# Shaping a minibinder against a bacterial MaoC-like protein

This site on a bacterial MaoC-like domain-containing protein poses two chemical problems at once. A strand rich in lysine and arginine offers backbone groups that need hydrogen-bond partners, while the helices and loops beside it mix greasy side chains with polar ones. A binder has to suit both surfaces with one small fold.

Target sequence: MAIEKGQTFSGSEKVDKYRPIYYAGASGDFNPIHIDPEFGKMVGLGGAILQGLCTLAFASKTVTDWAGDPGKLKRLKCRFSAPVLMEDTISIQGTVADVQTGRAKIDLKVVNHNGVEVLQQVEAEVEA

Starting 64-residue binder: DEIEIELEMSEADYEVRLKPNFEEHIEEFLRILTGDENLPLIFEQEIEEDDDGEYTVTVRVRRA

This is the structural model for those sequences.
């Protein structure tokens, strides 16, 4: 695959109400913000929320599906931002920002269904 | 092969959301990303704190 600056790709992931619960079981992180929508509302999050690393995993999978091989992913960077609620859809837009020998840098925009960034300063580097 | 993951978050978010189950969080992240790699993994974690109390948590993961 020839990776060129300016190339774009996209992905999306529906976060059903069970996804944060599955991640909680796998990670051992049973913080009620991931489990109980009423608790999430009470603390100002608007409901129960997905773990930030799970959001990053979906964004990263969009990159590796596009690149064709999970092993090509060498670096990730993000800042956690707005929460992803149960039953929300995450939209991922990737843009190849730079291509150097052996490496492509990708900027990612990761938003919820309202277009609010749920991750900020999201960057990936893939083997090119 | 090594992957480097750089996460920016507040100290409060790190202490509550990531630190208690750090390796389990990263393992599940990698399982979602890769599908299923039952390989022994080595984790290295570095934390830098800036003057505003923001943490940069750098995780390096490689096969043993």
């Amino acid at each position: 695959m020839a990776i060129e600056k300016g190339q774009t790709f996209s992905g999306s992931e529906k976060v059903d109400k069970y996804r944060p619960i599955y991640y909680a079981g796998a990670s051992g992180d049973f913080n009620p913000i991931h489990i109980d929508p009423e608790f999430g509302k009470m603390v100002g999050l608007g409901g129960a929320i997905l773990q930030g690393l799970c959001t990053l995993a979906f964004a990263s999978k969009t990159v590796t599906d596009w690149a064709g091989d999970p092993g090509k992913l060498k670096r990730l960077k993000c800042r956690f931002s707005a929460p992803v609620l149960m039953e929300d859809t995450i939209s991922i837009q990737g843009t190849v920002a730079d291509v150097q020998t052996g490496r492509a840098k990708i900027d990612l925009k990761v938003v919820n269904h309202n277009g609010v960034e749920v991750l900020q300063q999201v960057e990936a580097e893939v083997e090119a | 092969d090594e992957i480097e993951i750089e996460l920016e978050m507040s100290e409060a978010d790190y202490e509550v959301r990531l630190k208690p189950n750090f390796e389990e969080h990263i393992e599940e992240f990698l399982r979602i990303l890769t599908g299923d790699e039952n390989l022994p993994l080595i984790f290295e974690q570095e934390i830098e704190e800036d003057d505003d109390g923001e943490y940069t948590v750098t995780v390096r993961v490689r096969r043993a």

All structures and binding outcomes here are computed predictions, not measurements.

At the start, the binder's first strand pairs with target residues Lys74 to Phe80, and its second helix lies across target Tyr23, Leu53 and Ala57. Each variant is compared with the parent, the best design so far. Changes always refer to the binder.

## Glu24Lys

Would Glu24Lys make the binder hold the target more firmly?

Result: No, the predicted hold is about the same, and the parent stays.

In the second helix, glutamate and lysine both rest against target Ser27. That neighbor is uncharged, which may be why reversing the charge matters little.

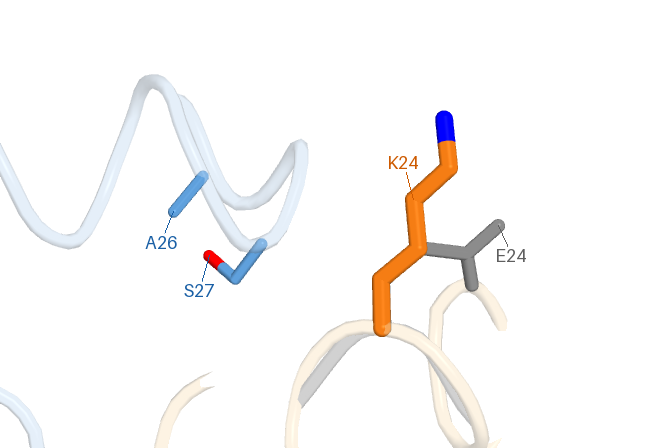
Glu24Lys beside target Ala26 and Ser27, with the old side chain gray, the new one orange and target residues blue. Here and below, any dashes link polar atoms that lie close in one sampled model; the text counts only contacts that most of the models share.

## Leu7Asn/His25Lys/Phe29Ile

Would Leu7Asn/His25Lys/Phe29Ile outcompete the parent for the target?

Result: No, it is predicted to lose badly and is dropped.

All three original residues touch target Leu53, and binder His25 also hydrogen-bonds to target Asp29. The variant cannot be placed reliably on the target. Disrupted packing around Leu53 is a plausible cause, but no single change can be blamed.

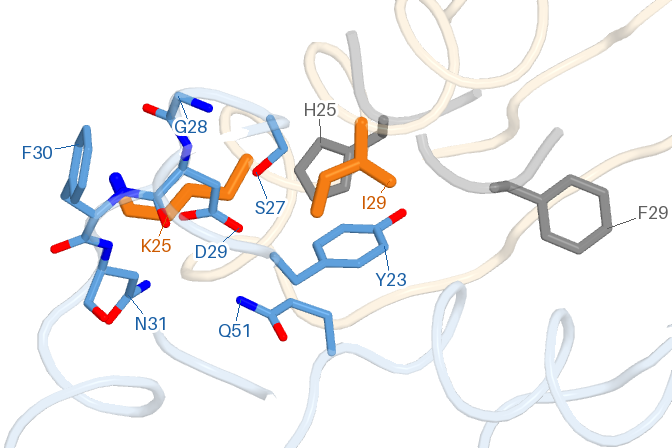
Phe29Ile and His25Lys laid onto the parent's pose, near target Tyr23, Ser27 and Asp29.

## His25Phe

In which direction does His25Phe push binding?

Result: Downward in the model, so histidine stays.

Phenylalanine keeps histidine's packing partners, but its ring cannot hydrogen-bond to target Asp29. A backbone bond between binder Glu8 and target Phe80 also disappears. Both losses may contribute.

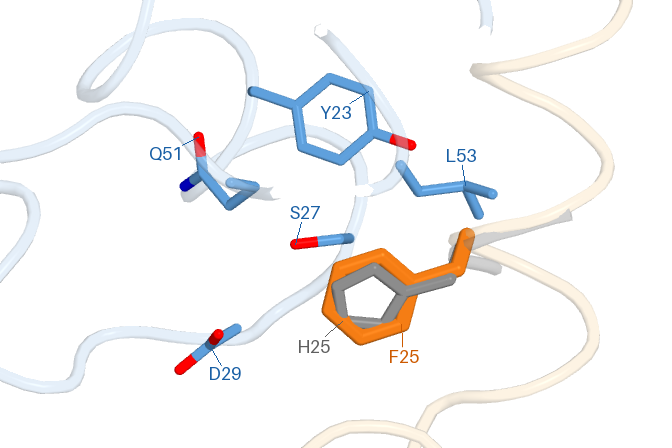
His25Phe among target Tyr23, Ser27, Asp29 and Leu53.

## Phe29Arg

Would the binder grip more tightly with Phe29Arg?

Result: No, the predicted grip is far weaker, and the change is discarded.

Binder Phe29 reaches from the second helix into a hydrophobic patch of target Leu53, Leu56, Ala57 and Leu76. Arginine yields no dependable binding geometry, probably because burying a charge there is costly.

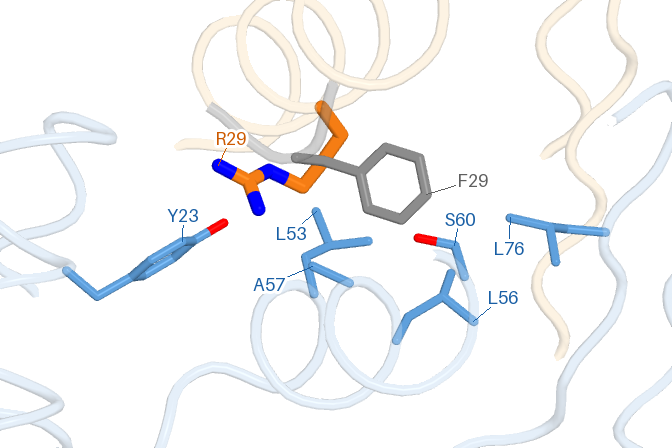
Phe29Arg with target Leu53, Leu56, Ala57 and Leu76.

## Leu33Ala

Would Leu33Ala beat the parent to the target?

Result: Yes, it is predicted to win and becomes the parent.

Near the end of the second helix, leucine contacts target Ser60, Thr64 and Leu73. Alanine trades that packing for a backbone hydrogen bond to Thr64, and binder Ile3 leaves target Leu73. The smaller side chain may let the helix settle more comfortably.

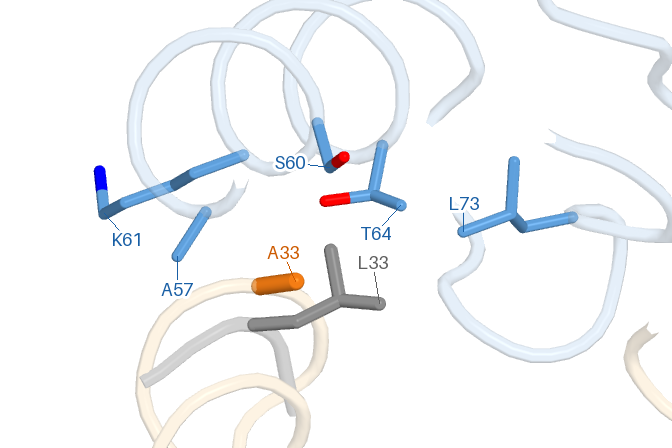
Leu33Ala near target Ser60, Thr64 and Leu73.

## Ile5Thr/Asn21Asp/Thr34Gly

Which way does Ile5Thr/Asn21Asp/Thr34Gly move binding?

Result: Sharply downward in the prediction, so none is kept.

In the parent, Ile5 grazes target Leu56 and Leu76, Asn21 meets target Gly28, and Thr34 meets target Pro70. The variant has no trustworthy placement. A new negative charge near target Asp29 or a helix loosened by glycine could be responsible, but the effects cannot be separated.

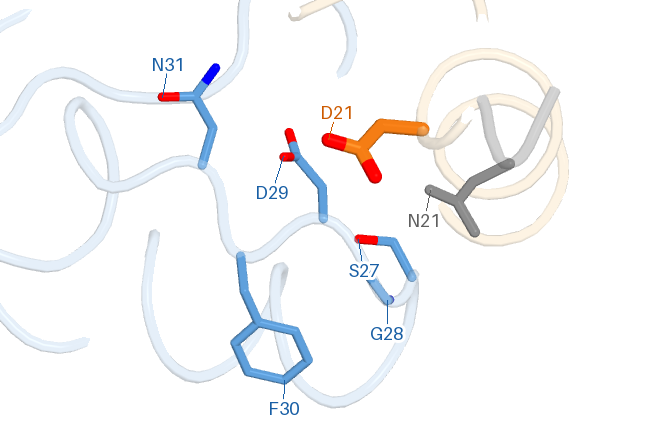
Asn21Asp beside target Ser27, Gly28 and Asp29.

## Asp13Trp

Would Asp13Trp give the binder a firmer hold?

Result: Yes, the modelled hold is firmer, and Trp13 joins Ala33 in the parent.

Aspartate in the first helix makes no lasting contact, whereas tryptophan lies against target Gly52 and Phe80. Glycine's lack of a side chain likely leaves room for the broad ring. Binder Arg17 and Leu18 also reach target Ile33 and Leu53, respectively, and binder Asn21 hydrogen-bonds to the backbone of target Ser27.

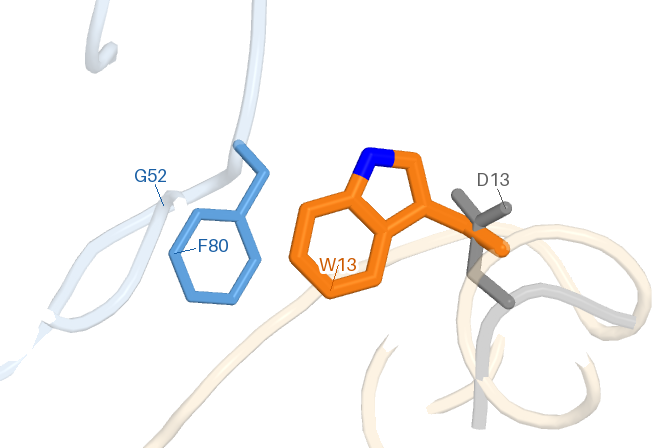
Asp13Trp with target Gly52 and Phe80.

## His25Asp

Would His25Asp win a contest with the parent?

Result: No, it is expected to lose, and the parent stands.

The backbone bond to target Tyr23 survives, but the hydrogen bond to target Asp29 gives way to two negative charges close together. Their repulsion may explain the decline, though contacts also shift elsewhere, with binder Ile32 leaving target Phe58.

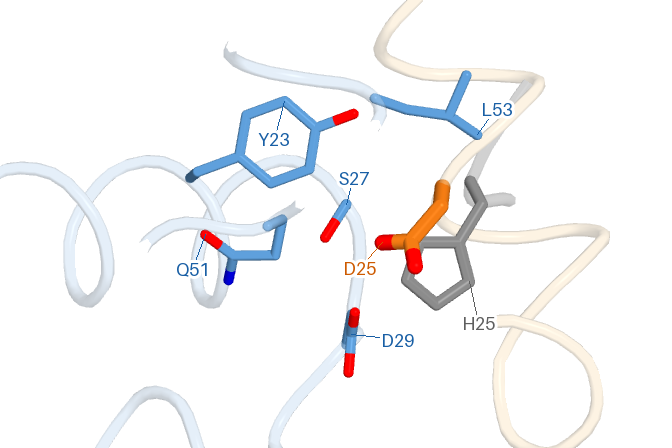
His25Asp near target Tyr23, Asp29 and Leu53.

## Asn21Phe

Where does Asn21Phe take binding?

Result: Far downward in the model, so asparagine remains.

This loop asparagine bonds to the backbone of target Ser27 and touches target Asp29. Phenylalanine does neither and leans on target Gly28 instead. A bulky nonpolar ring seems poorly suited to this polar stretch.

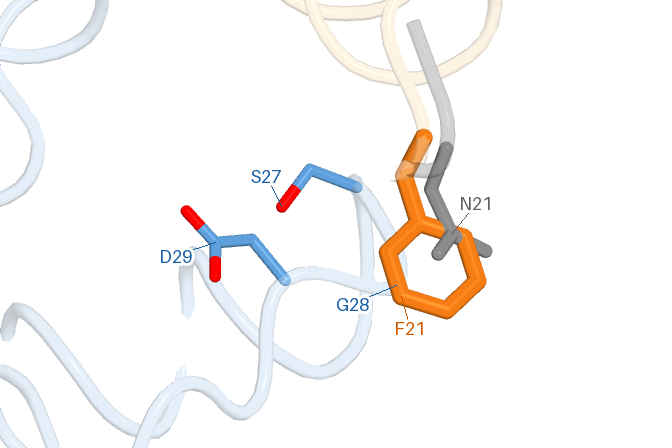
Asn21Phe beside target Ser27, Gly28 and Asp29.

## Glu54Gly

Would the binder cling more firmly with Glu54Gly?

Result: No, predicted binding is about level, and the change is not adopted.

Glycine removes the salt bridge from the binder's third strand to target Arg79. That pairing apparently adds little, as is common when water competes for both charges.

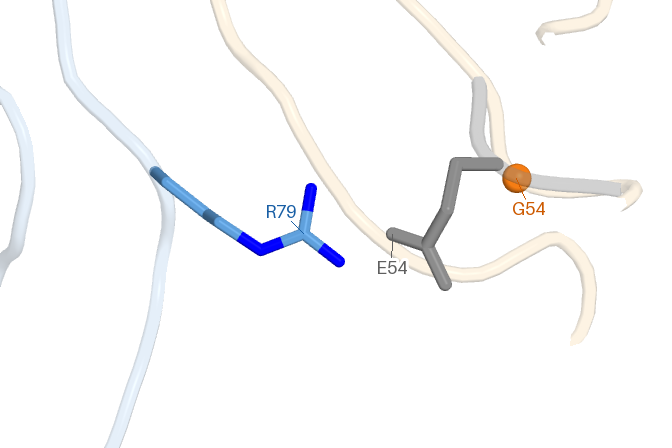
Glu54Gly with target Arg79.

## Glu6Asp

Would Glu6Asp outcompete the parent?

Result: Probably not; they look evenly matched in the model, so Glu6 stays.

The shorter acid keeps the salt bridge to target Arg75 and the backbone bonds to target Leu76 and Cys78. Strand pairing uses the main chain, which likely explains the tolerance. An added bridge from binder Glu4 to target Arg75 brings no clear gain.

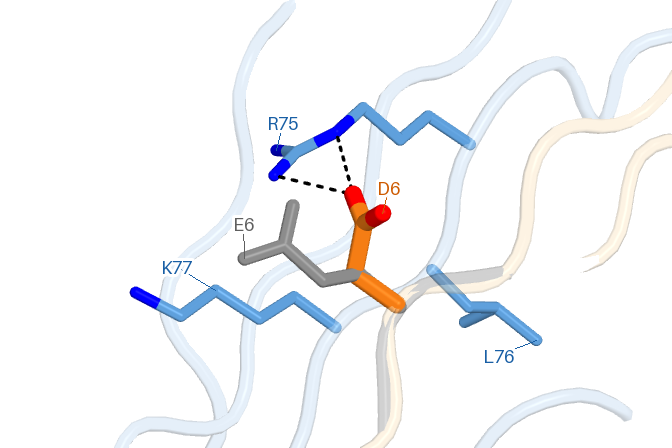
Glu6Asp alongside target Arg75, Leu76 and Lys77.

## Phe29Leu

In which direction does Phe29Leu shift binding?

Result: Steeply downward by prediction, and the parent is retained.

Phenylalanine spans target Leu53, Leu56, Ala57 and Leu76, but with leucine no convincing complex emerges. Being hydrophobic is apparently not enough: a shorter, branched side chain may lack the necessary reach or shape.

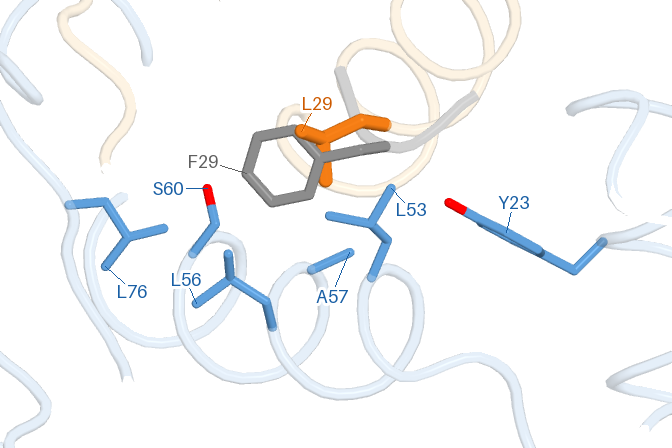
Phe29Leu among target Leu53, Leu56, Ala57 and Leu76.

## Glu8Val/Asn21Phe/Glu24Arg

Would Glu8Val/Asn21Phe/Glu24Arg tighten the binder's hold?

Result: No, the computed hold is weaker, and the set is dropped.

Binder Val8 preserves the backbone bonds to target Cys78 and Phe80, and Arg24 still touches target Ser27. Binder Phe21 again loses the hydrogen bond to that serine. Its earlier showing alone makes it the likeliest culprit.

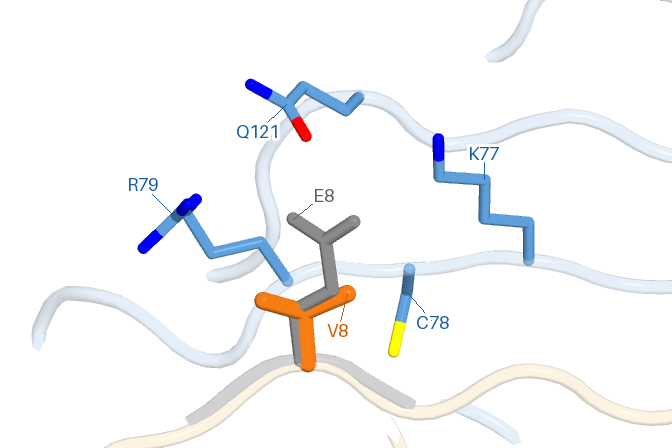
Glu8Val near target Lys77, Cys78 and Arg79.

## Trp13Leu

Would Trp13Leu displace the parent from the target?

Result: No, it is predicted to lose by a wide margin, so tryptophan stays.

Leucine still reaches target Phe80 but misses Gly52. Binder Leu18 also leaves target Leu53, and binder His25 loses its bond to target Asp29. The large ring may both cover the surface and steady nearby contacts.

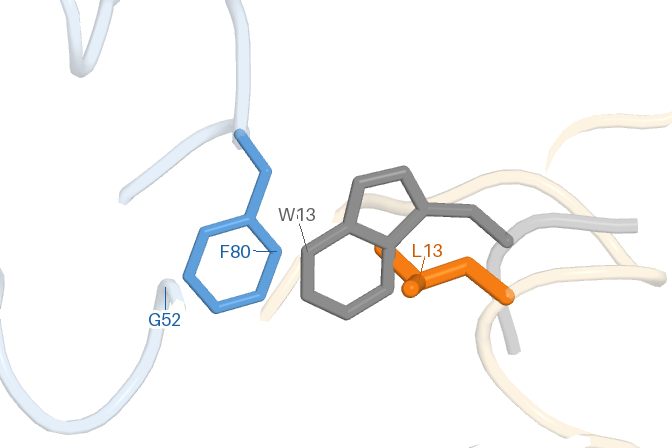
Trp13Leu with target Gly52 and Phe80.

## Arg31Ile

Which way does Arg31Ile push binding?

Result: Nowhere much in the model, and the parent is unchanged.

Neither residue at this second-helix position touches the target consistently, so the added hydrophobic surface presumably has nothing to work with.

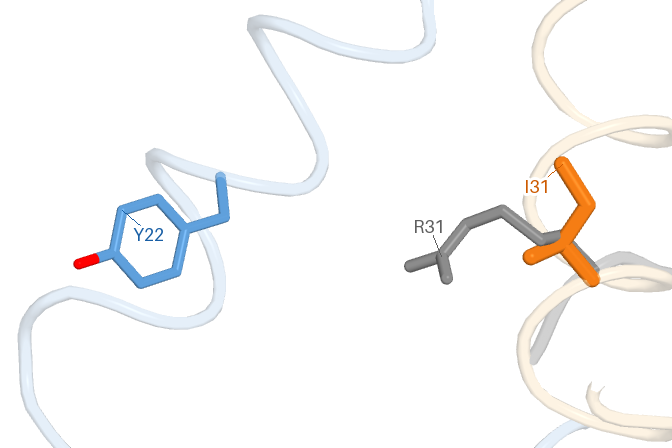
Arg31Ile shown with target Tyr22.

## Glu24Arg/His25Asp/Phe29Met

Would the binder hold on more firmly with Glu24Arg/His25Asp/Phe29Met?

Result: Yes, it is predicted to, and all three changes enter the parent.

Where glutamate only touches target Ser27, Arg24 adds hydrogen bonds to the backbone of target Gly25 and Ala26. Binder Asp25 gains a hydrogen bond to target Tyr23, although it trades histidine's bond to target Asp29 for a nearby like charge. Binder Met29 covers the same hydrophobic patch as phenylalanine, perhaps because it is long and flexible.

His25Asp is unfavorable alone, so its companions may offset or alter its effect. No single change can claim the gain.

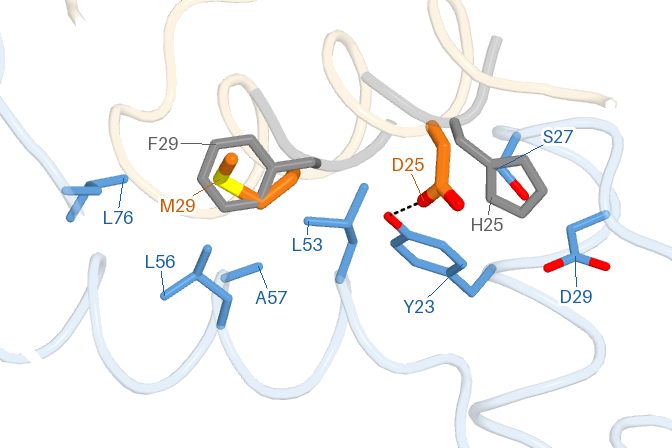
His25Asp and Phe29Met with target Tyr23, Asp29, Leu53 and Leu76.

## Arg17Glu

Would Arg17Glu outdo the new parent?

Result: No, it is expected to bind less well, so arginine stays.

Arginine in the first helix rests on target Ile33. Glutamate gives up that contact and brings another negative charge close to target Asp29, plausibly adding repulsion.

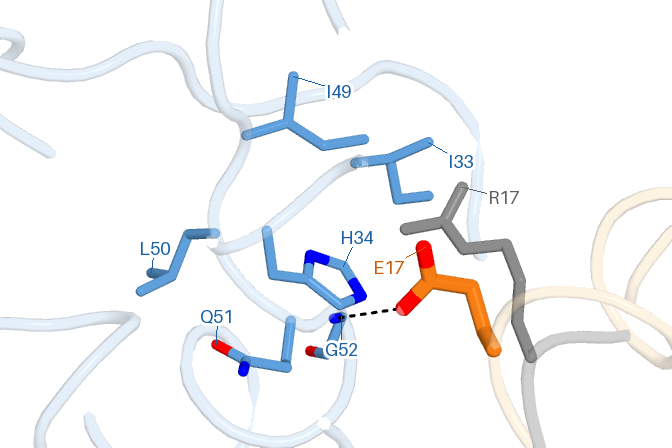
Arg17Glu near target Ile33, His34 and Ile49.

## Ile5Leu/Leu7Phe/Ser10Pro

In which direction does Ile5Leu/Leu7Phe/Ser10Pro move binding?

Result: Downward in the prediction, and none is carried forward.

Along the first strand, Leu5 still meets target Leu76, and Phe7 adds target Leu56 to the existing Leu53 and Phe80 contacts. Position 10 has no stable contact either way, while binder Ile26 loses target Leu53. These contacts do not clearly explain the decline; crowding by the ring or backbone strain from proline are possibilities.

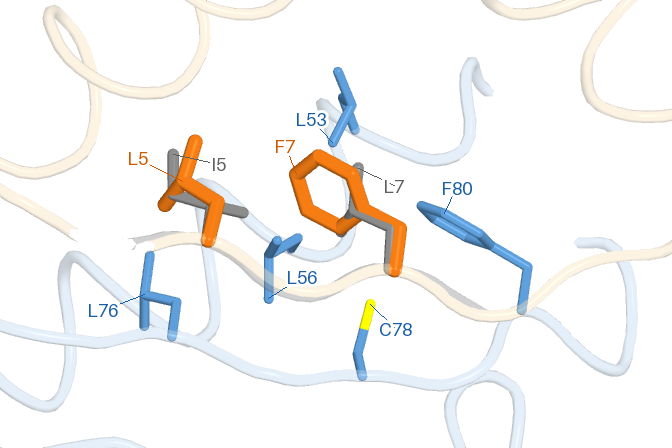
Leu7Phe and Ile5Leu with target Leu53, Leu56, Leu76 and Phe80.

## The resulting design

The best design carries Asp13Trp/Glu24Arg/His25Asp/Phe29Met/Leu33Ala. It is predicted to bind far better than the starting design, with a confidently modelled interface.

Final sequence: DEIEIELEMSEAWYEVRLKPNFERDIEEMLRIATGDENLPLIFEQEIEEDDDGEYTVTVRVRRA

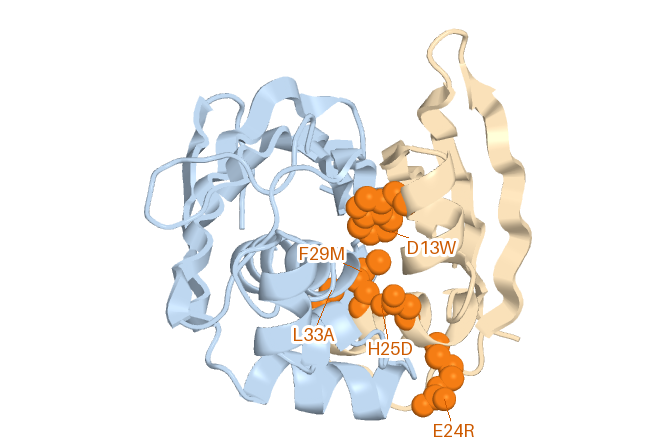
The whole final complex, with the target pale blue, the binder pale orange and side chains that differ from the start as orange spheres.

## What this target wants

The predictions favor a binder strand whose positions 4, 6 and 8 pair with the target's backbone, while Ile5, Leu7 and Met9 supply hydrophobic packing. The salt bridge from binder Glu54 appears dispensable.

Beside that strand, they favor a broad ring at binder position 13, over target Gly52 and Phe80. Position 29 needs a hydrophobic side chain with reach: phenylalanine, or methionine in the company of Arg24 and Asp25. Binder Ile32 extends the packing, and small alanine does better than leucine at 33. Near the target's polar loop, the models prefer binder Arg17, Asn21 and a side chain that makes a hydrogen bond at 25.

The predictions argue against arginine or leucine at 29, leucine at 13, and phenylalanine at 21 or 25. They also disfavor placing an acid near target Asp29 without compensating interactions.